The target is the short form of TssL, a type VI secretion system protein from Providencia.

Target sequence: MNNTTSHHTIDMIFAQTWLMVCQLHQGTAITQGDSFYRRVCQLIDETRQKLLEHGYPESAIEHMQYAQCALIDESVMNRQHQDDGYNTWIQSPLQARYFNTLKAGDKLWDRLRSILNETAPNPDVLLCFHRVLTLGFVGKFRQKEAPERERIVAQLNVNFRTIWSLQNYLSS

Its site is mostly helical. It runs from His8 to Gln26, mixing nonpolar and polar side chains, and takes in a neighboring patch around Arg131 and Leu135. The binder is a helical miniprotein of 77 residues.

Starting design: MSSKEEVESWIGGARALLNVMKDLMEEDEEERKKALDMARALRKMVKKNIKKAEEKGLDEFKKDLEEIEKEIDEILK

Computed backbone of the complex, before any changes:
Amino acid sequence: MNNTTSHHTIDMIFAQTWLMVCQLHQGTAITQGDSFYRRVCQLIDETRQKLLEHGYPESAIEHMQYAQCALIDESVMNRQHQDDGYNTWIQSPLQARYFNTLKAGDKLWDRLRSILNETAPNPDVLLCFHRVLTLGFVGKFRQKEAPERERIVAQLNVNFRTIWSLQNYLSS
Amino acid sequence: MSSKEEVESWIGGARALLNVMKDLMEEDEEERKKALDMARALRKMVKKNIKKAEEKGLDEFKKDLEEIEKEIDEILK
Repeated sequence: MNNTTSHHTIDMIFAQTWLMVCQLHQGTAITQGDSFYRRVCQLIDETRQKLLEHGYPESAIEHMQYAQCALIDESVMNRQHQDDGYNTWIQSPLQARYFNTLKAGDKLWDRLRSILNETAPNPDVLLCFHRVLTLGFVGKFRQKEAPERERIVAQLNVNFRTIWSLQNYLSS
Repeated sequence: MSSKEEVESWIGGARALLNVMKDLMEEDEEERKKALDMARALRKMVKKNIKKAEEKGLDEFKKDLEEIEKEIDEILK
């Protein structure tokens, strides 16, 4: 295992997505929604290509791309200001384009639950979902607290080792 | 999203990106350039979040934001 040279390969592959979501949550208005939408689609396609190049199986890539689409859709459409990004996204959300669904808010939680119940869940897929939740994905649990949401998040956190937090302590 | 949720979400994303930037700084020149571009973007955002936290009385995040700002400045150094 090459632990030190490939720290969280997922974070390196999704770096531009994480950065974009951070920028969207700052509240900056999207003024050229069509142009932004095309750039986002390009980012999604490029991210998929990077996942393929790193040898991830199709099932893992599908899970992570689903989470990527769901997070970006929510980040664009649930901002307090309905700007040109909102106007563009409502016509063709990423979840519709890539997965032919409008229910990613519900289905992402179902996917995560299913992954967590596997005998040996792929840790990189779990990391991707953890980042998506950390970055504020809510989906169907918009009305906070549901015991189910808390159970899923707790189970995900158990699968993340104290090692990740300890590594951050030791390297600071 | 509320201001609290925005700041909290931003902190989580920024910490993940700091780890990425540190890894990229150990790579070749092309990757180092990407890390520096990300750091410059995060620096603008962290200052905005510090101000938002002060204006909204979100003292619980002040230490996290200051730590992130310090780490960004170290990368840009």

All structures and outcomes here are computed, so each verdict reflects a predicted interface and not a measured affinity. Every mutation is in the binder, and each variant is made from and compared with the template, the best design so far.

Q: What follows from Glu27→Asp in a loop and Ala41→Gln in helix 2?

A: The pair is predicted to improve binding and becomes the template. Ala41 only grazes target Leu19 and Gln23, whereas the longer glutamine rests against Leu19 and hydrogen-bonds to Gln23. The backbone of binder Met45 also gains a hydrogen bond to target Gln26. Position 27 has no steady contact either way, so Gln41 is the likelier contributor, though it is not tested alone.

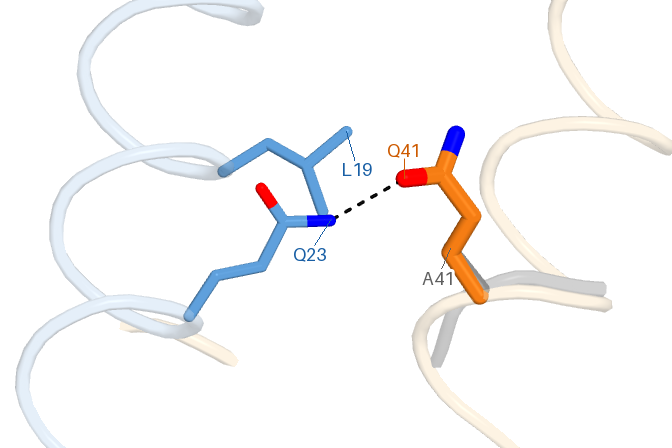
Ala41→Gln beside target Leu19 and Gln23, with the old side chain gray, the new one orange and target residues blue. Here and below, any dashes link polar atoms that lie close in one sampled model; the discussion ignores those that don't recur across predictions.

Q: How do Ala14→Val and Leu17→Tyr, both in helix 1, fare?

A: Predicted affinity is far lower, and the template stays. In the template, Leu17 nestles against target Ala15, Trp18 and Leu19, while Ala14 skims target Cys22. The variant cannot be placed reliably, so crowding by the larger side chains is only a possible explanation.

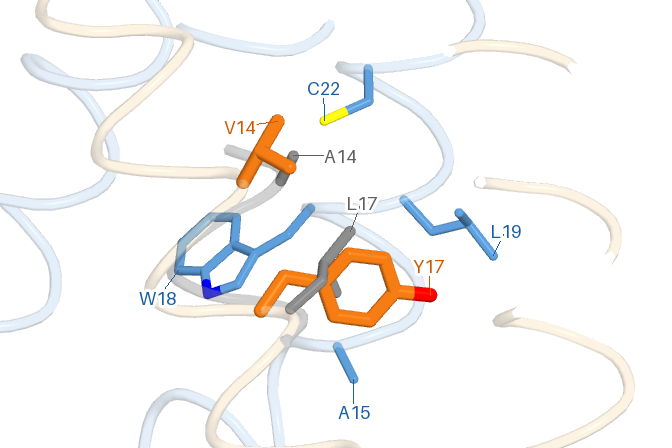
Leu17→Tyr and Ala14→Val laid onto the template's pose, with target Ala15, Trp18, Leu19 and Cys22.

Q: What do Trp10→Leu and Val20→Ile in helix 1 do?

A: Predicted affinity is higher, and both are carried forward in the new template. Leu10 keeps tryptophan's contact with target Cys22. Ile20, one carbon larger than valine, reaches target His8 and Met12 as well as Asp11, plausibly filling the space better. Binder Asp23 and Asn49 gain hydrogen bonds to target His8 and Gln26 respectively, although Gln41 leaves target Leu19 and the Met45 backbone bond goes. Neither mutation can be credited alone.

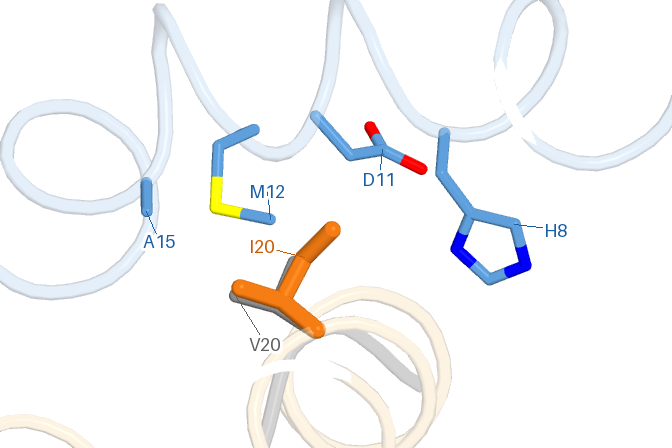
Val20→Ile with target His8, Asp11, Met12 and Ala15.

Q: What happens with Asn19→Tyr in helix 1 and Gln41→Trp in helix 2?

A: They are predicted to impair binding greatly. The binder adopts a different pose, in which position 19 trades its contact with target His8 for a faint one with Arg131. Trp41 finds no lasting partner to replace the hydrogen bond to target Gln23. These positions may suit slim amides better than bulky rings.

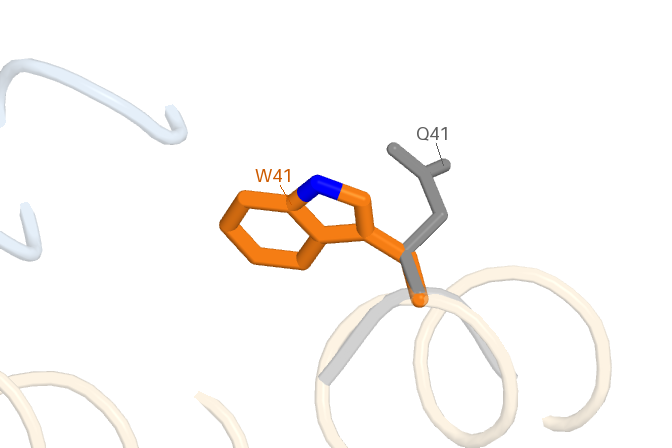
Gln41→Trp with the old binder laid onto the new pose and no target residue near enough to draw.

Q: What is the effect of Gly13→Glu in helix 1 with Lys70→Arg in helix 3?

A: Predicted affinity is much lower. Gly13 lightly touches target Cys22 and Leu135. Glutamate meets target Leu135 and hydrogen-bonds to His25, but the pose shifts, and binder Ser9 loses its hydrogen bonds to His25 and the Leu135 backbone. Position 70 has no steady contact before or after. The new side chain seems to displace more than it adds.

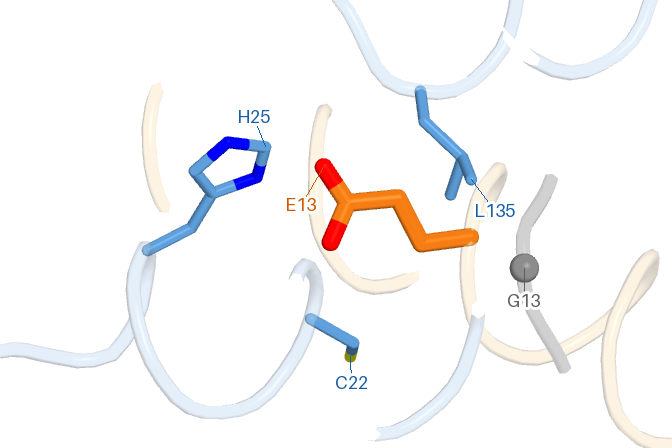
Gly13→Glu with target Cys22, His25 and Leu135.

Q: And if Gly13→Glu comes with Asp23→Asn, also in helix 1?

A: This too is predicted to impair binding severely. Glu13 again bonds to target His25 in a shifted pose, at the expense of both Ser9 hydrogen bonds. Asn23 touches target His8 without aspartate's hydrogen bond. The repeated shift points toward Glu13.

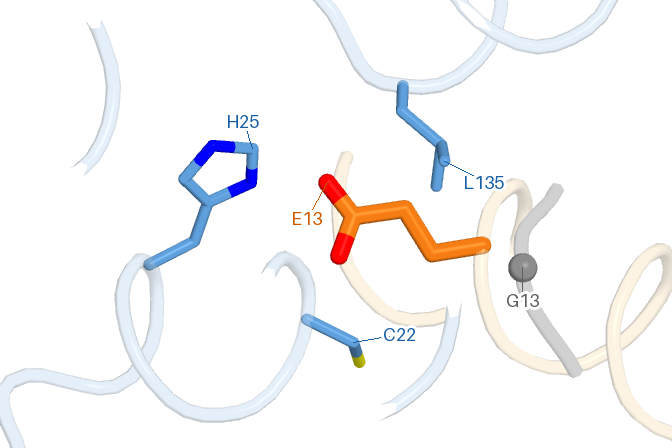
Gly13→Glu near target Cys22, His25 and Leu135.

Q: What about Gly13→Glu with the loop mutation Asp28→Phe?

A: Once more, predicted affinity is far lower. Asp28 has no steady contact in the template, and the variant yields no trustworthy pose to inspect. Similar losses with different partner mutations suggest that the space by target Cys22 and Leu135 suits tiny glycine and cannot comfortably hold glutamate.

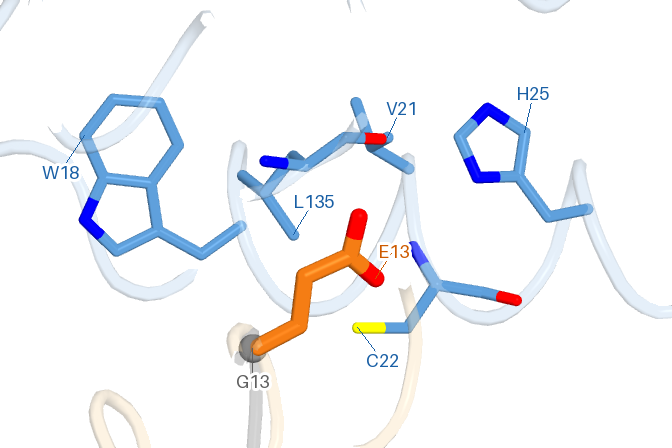
Gly13→Glu laid onto the template's pose, with target Trp18, Val21, Cys22, His25 and Leu135.

Q: How does Ala16→Thr in helix 1 fare alongside the loop reversion Asp27→Glu?

A: Predicted affinity is lower, so the template stands. Thr16 lies against target Arg131 as alanine does, and Glu27 now reaches target Met12. However, binder Ser9 loses its hold on target Leu135, Leu10 leaves target Cys22, and binder Lys34 approaches the like-charged target Lys50. These indirect costs may outweigh the added packing.

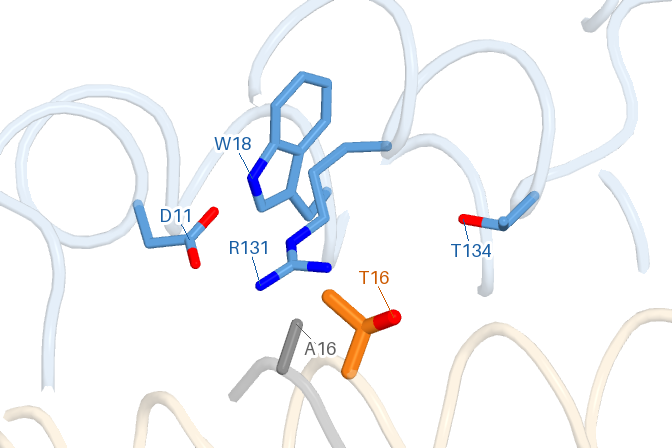
Ala16→Thr with target Asp11, Trp18, Arg131 and Thr134.

Q: What comes of Met1→Leu at the N-terminus and Leu17→Tyr in helix 1?

A: The combination is predicted to impair binding sharply. Leu1 preserves the contact with target His25, but Tyr17 keeps only target Ala15, giving up Trp18 and Leu19. Binder Leu24 also parts from target Met12. Both Tyr17 variants fare poorly, suggesting that a flat ring with a polar tip fits this nonpolar patch less well than leucine.

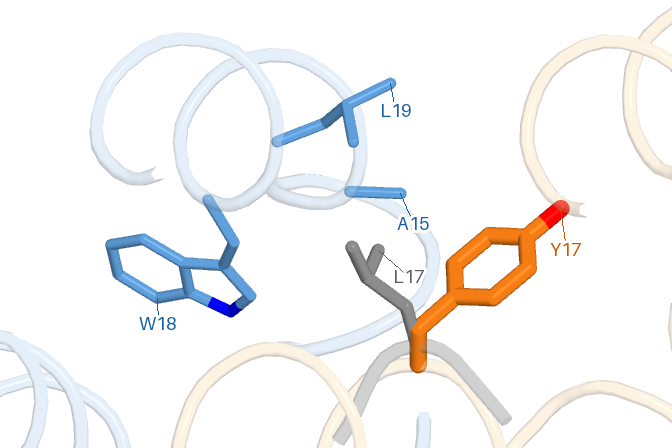
Leu17→Tyr with target Ala15, Trp18 and Leu19.

Q: What do Ser9→Lys and Ile20→Met in helix 1 bring?

A: They bring a much lower predicted affinity. Lys9 lies along target His25, Leu135 and Gly136 but makes neither of serine's hydrogen bonds. Met20 keeps target Asp11 and Met12 while exchanging His8 for Ala15. Long, flexible side chains apparently fail to replace the close fit of the originals.

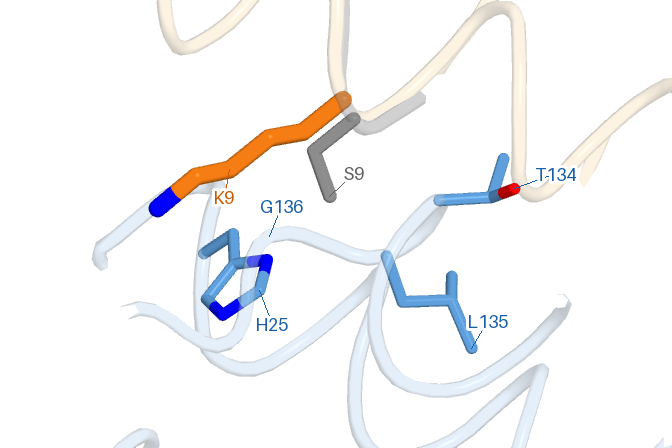
Ser9→Lys with target His25, Thr134, Leu135 and Gly136.

Q: How does the design respond to N-terminal Met1→Phe with Ser9→Ala?

A: Predicted affinity falls a long way. Phe1 leaves target His25 and only brushes Gly136. Ala9, lacking a hydroxyl, loses both hydrogen bonds and just grazes target Thr134. The pose shifts and binder Ile20 loses target His8 and Met12, so this end of the helix may help position the rest.

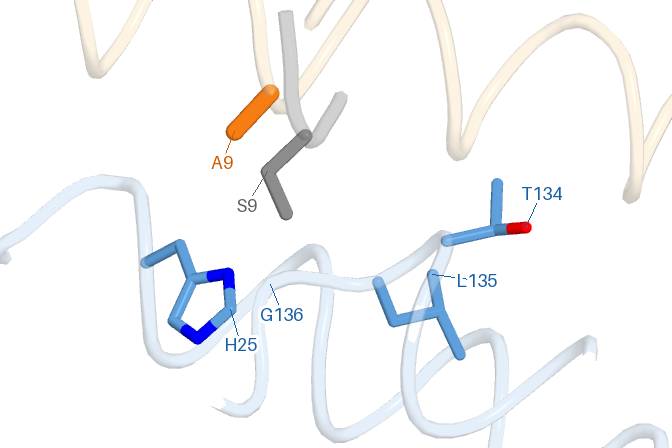
Ser9→Ala with target His25, Thr134, Leu135 and Gly136.

Q: What results from Glu6→His in helix 1 and Asn49→Leu in helix 2?

A: Binding is predicted to be greatly impaired. Position 6 scarcely reaches target His25 in either form. Leucine's side chain cannot reproduce the Asn49 hydrogen bond to target Gln26, and in the shifted pose binder Met1 and Ser9 lose their hold on His25. The missing amide is a plausible cause, though not an isolated one.

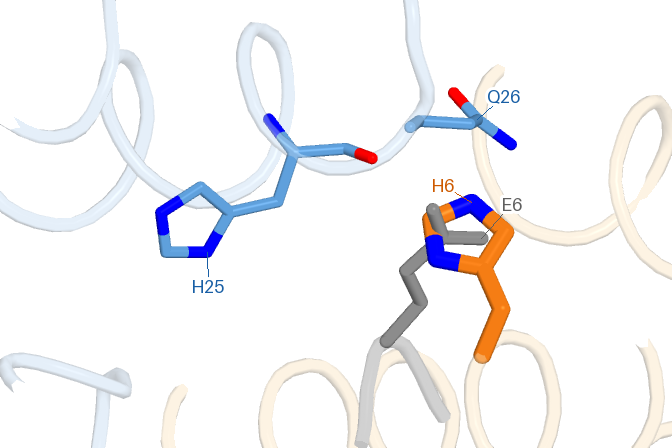
Glu6→His with target His25 and Gln26.

Q: What happens when Asp23→Asn in helix 1 joins Glu69→Lys in helix 3?

A: Predicted affinity is far lower. Asn23 again touches target His8 without a hydrogen bond, and binder Leu10, Leu17 and Ile20 lose target Cys22, Ala15 and His8 respectively. Position 69 has no steady contact either way. The histidine probably prefers a carboxylate partner, although the charge reversal at 69 could also matter.

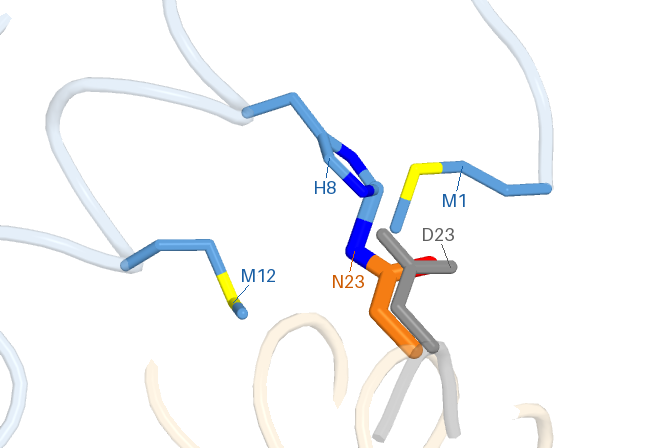
Asp23→Asn with target Met1, His8 and Met12.

Q: How do Ser9→Tyr and Gly12→Met in helix 1 compare with the template?

A: They are predicted to impair binding heavily. Binder Met12 makes fuller contact with target Thr134 than glycine does, but Tyr9 rests on target Gly136 without serine's hydrogen bonds, and contacts loosen along helix 1. Tyrosine's hydroxyl presumably sits too far from the backbone to substitute.

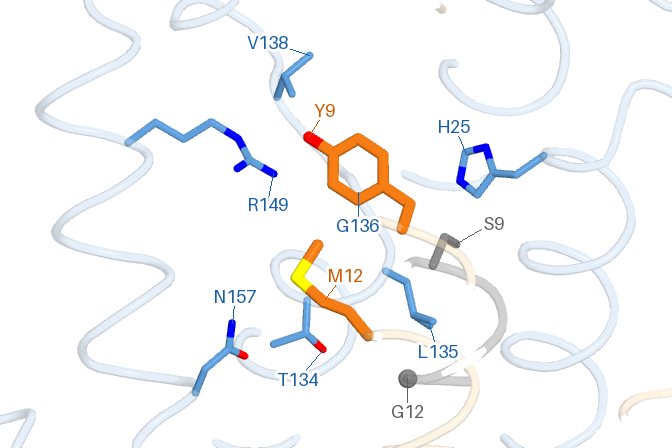
Ser9→Tyr and Gly12→Met with target residues including His25, Thr134, Leu135 and Gly136.

Q: What is the effect of Leu17→Ala in helix 1 and Lys48→Tyr in helix 2?

A: The variant has much lower predicted affinity. No dependable pose emerges, so its contacts cannot explain the result. In the template Lys48 only skims target Gln26, making the loss of leucine's nonpolar bulk against target Ala15, Trp18 and Leu19 the likelier cause.

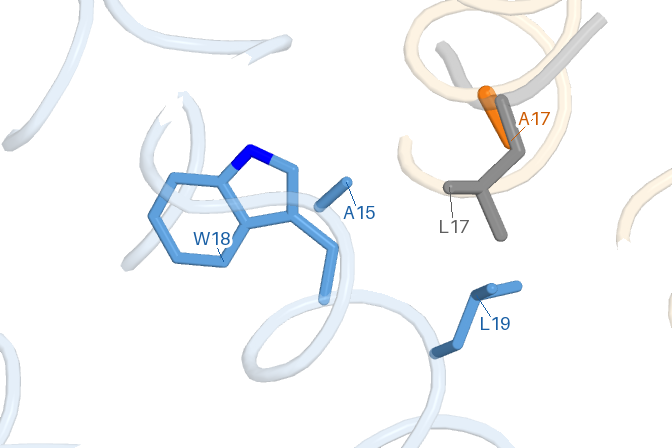
Leu17→Ala with target Ala15, Trp18 and Leu19.

Q: What about Ser9→Ala with Leu24→Phe, both in helix 1?

A: A large drop in affinity is predicted. Phe24 keeps leucine's contact with target Met12, but Ala9 merely brushes target His25, Thr134 and Leu135. As in the other Ala9 variant, binder Leu17 and Ile20 lose contacts, supporting the idea that serine anchors the helix.

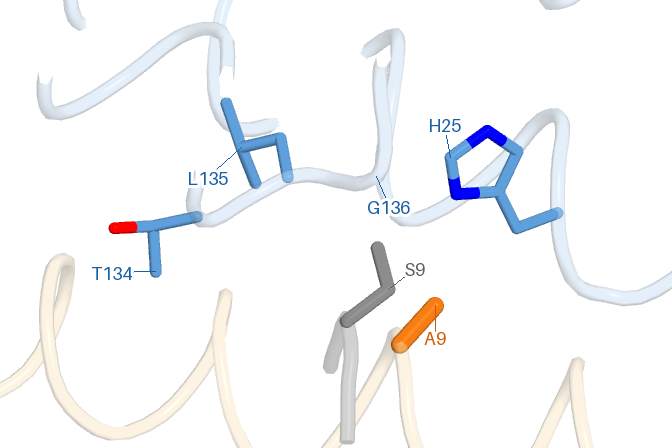
Ser9→Ala near target His25, Thr134, Leu135 and Gly136.

Q: What follows from Ile20→Phe in helix 1 and Gln41→Gly in helix 2?

A: Together they are predicted to impair binding severely. Phe20 meets target Met12 and Ala15 but loses His8 and Asp11, while binder Leu24 comes away from Met12. Gly41 forfeits the hydrogen bond to target Gln23, and glycine also tends to destabilize helices. Either mutation could be responsible.

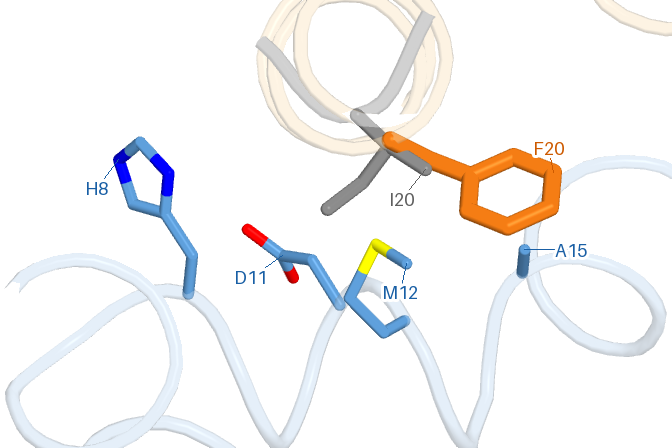
Ile20→Phe with target His8, Asp11, Met12 and Ala15.

Q: How do Ala16→Leu and Leu24→Gly in helix 1 fare?

A: Predicted affinity is essentially unchanged, and the template is kept. Leu16 adds target Trp18 and Leu135 to alanine's contact with Arg131. Meanwhile Gly24 gives up target Met12, and binder Ser9 loses both hydrogen bonds. The new nonpolar packing may offset those losses.

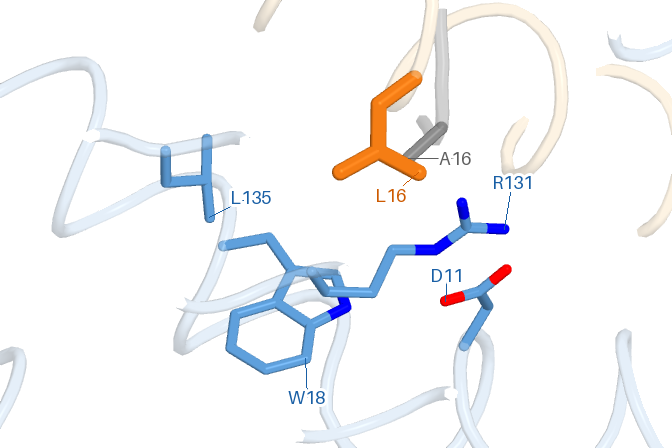
Ala16→Leu with target Asp11, Trp18, Arg131 and Leu135.

The best design overall is the third variant, carrying Trp10→Leu, Val20→Ile, Glu27→Asp and Ala41→Gln. Its predicted affinity is far higher than the starting design's, and its interface is modelled with confidence.

Final design: MSSKEEVESLIGGARALLNIMKDLMEDDEEERKKALDMARQLRKMVKKNIKKAEEKGLDEFKKDLEEIEKEIDEILK

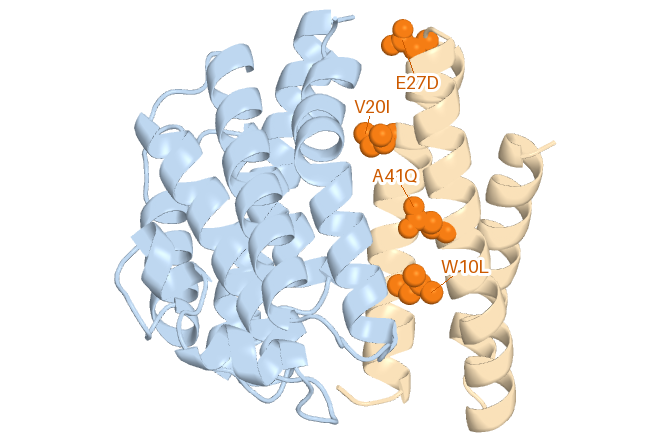
The final complex, with the target pale blue, the binder pale orange and side chains that differ from the start as orange spheres.

Against this target, the predictions favor a first helix with medium-sized aliphatic side chains: Leu17 on target Ala15, Trp18 and Leu19, Ile20 among target His8, Asp11 and Met12, Leu10 on target Cys22, and Leu24 on target Met12. Binder position 16, beside target Arg131, accepts alanine and may have room for leucine.

They also favor well-placed polar groups around that core. Binder Ser9 offers a short hydroxyl near target His25 and the Leu135 backbone, Asp23 offers a carboxylate to target His8, and Glu8 forms a salt bridge with target Lys144. From helix 2, the amides Gln41 and Asn49 bond to target Gln23 and Gln26, with binder Met45 packed between them.

The predictions disfavor glutamate in place of binder Gly13, tyrosine or alanine at 17, methionine or phenylalanine at 20, and replacements that remove the hydrogen bonds at 9, 23, 41 or 49. Because the mutations come in pairs, each of these single-position preferences remains an inference.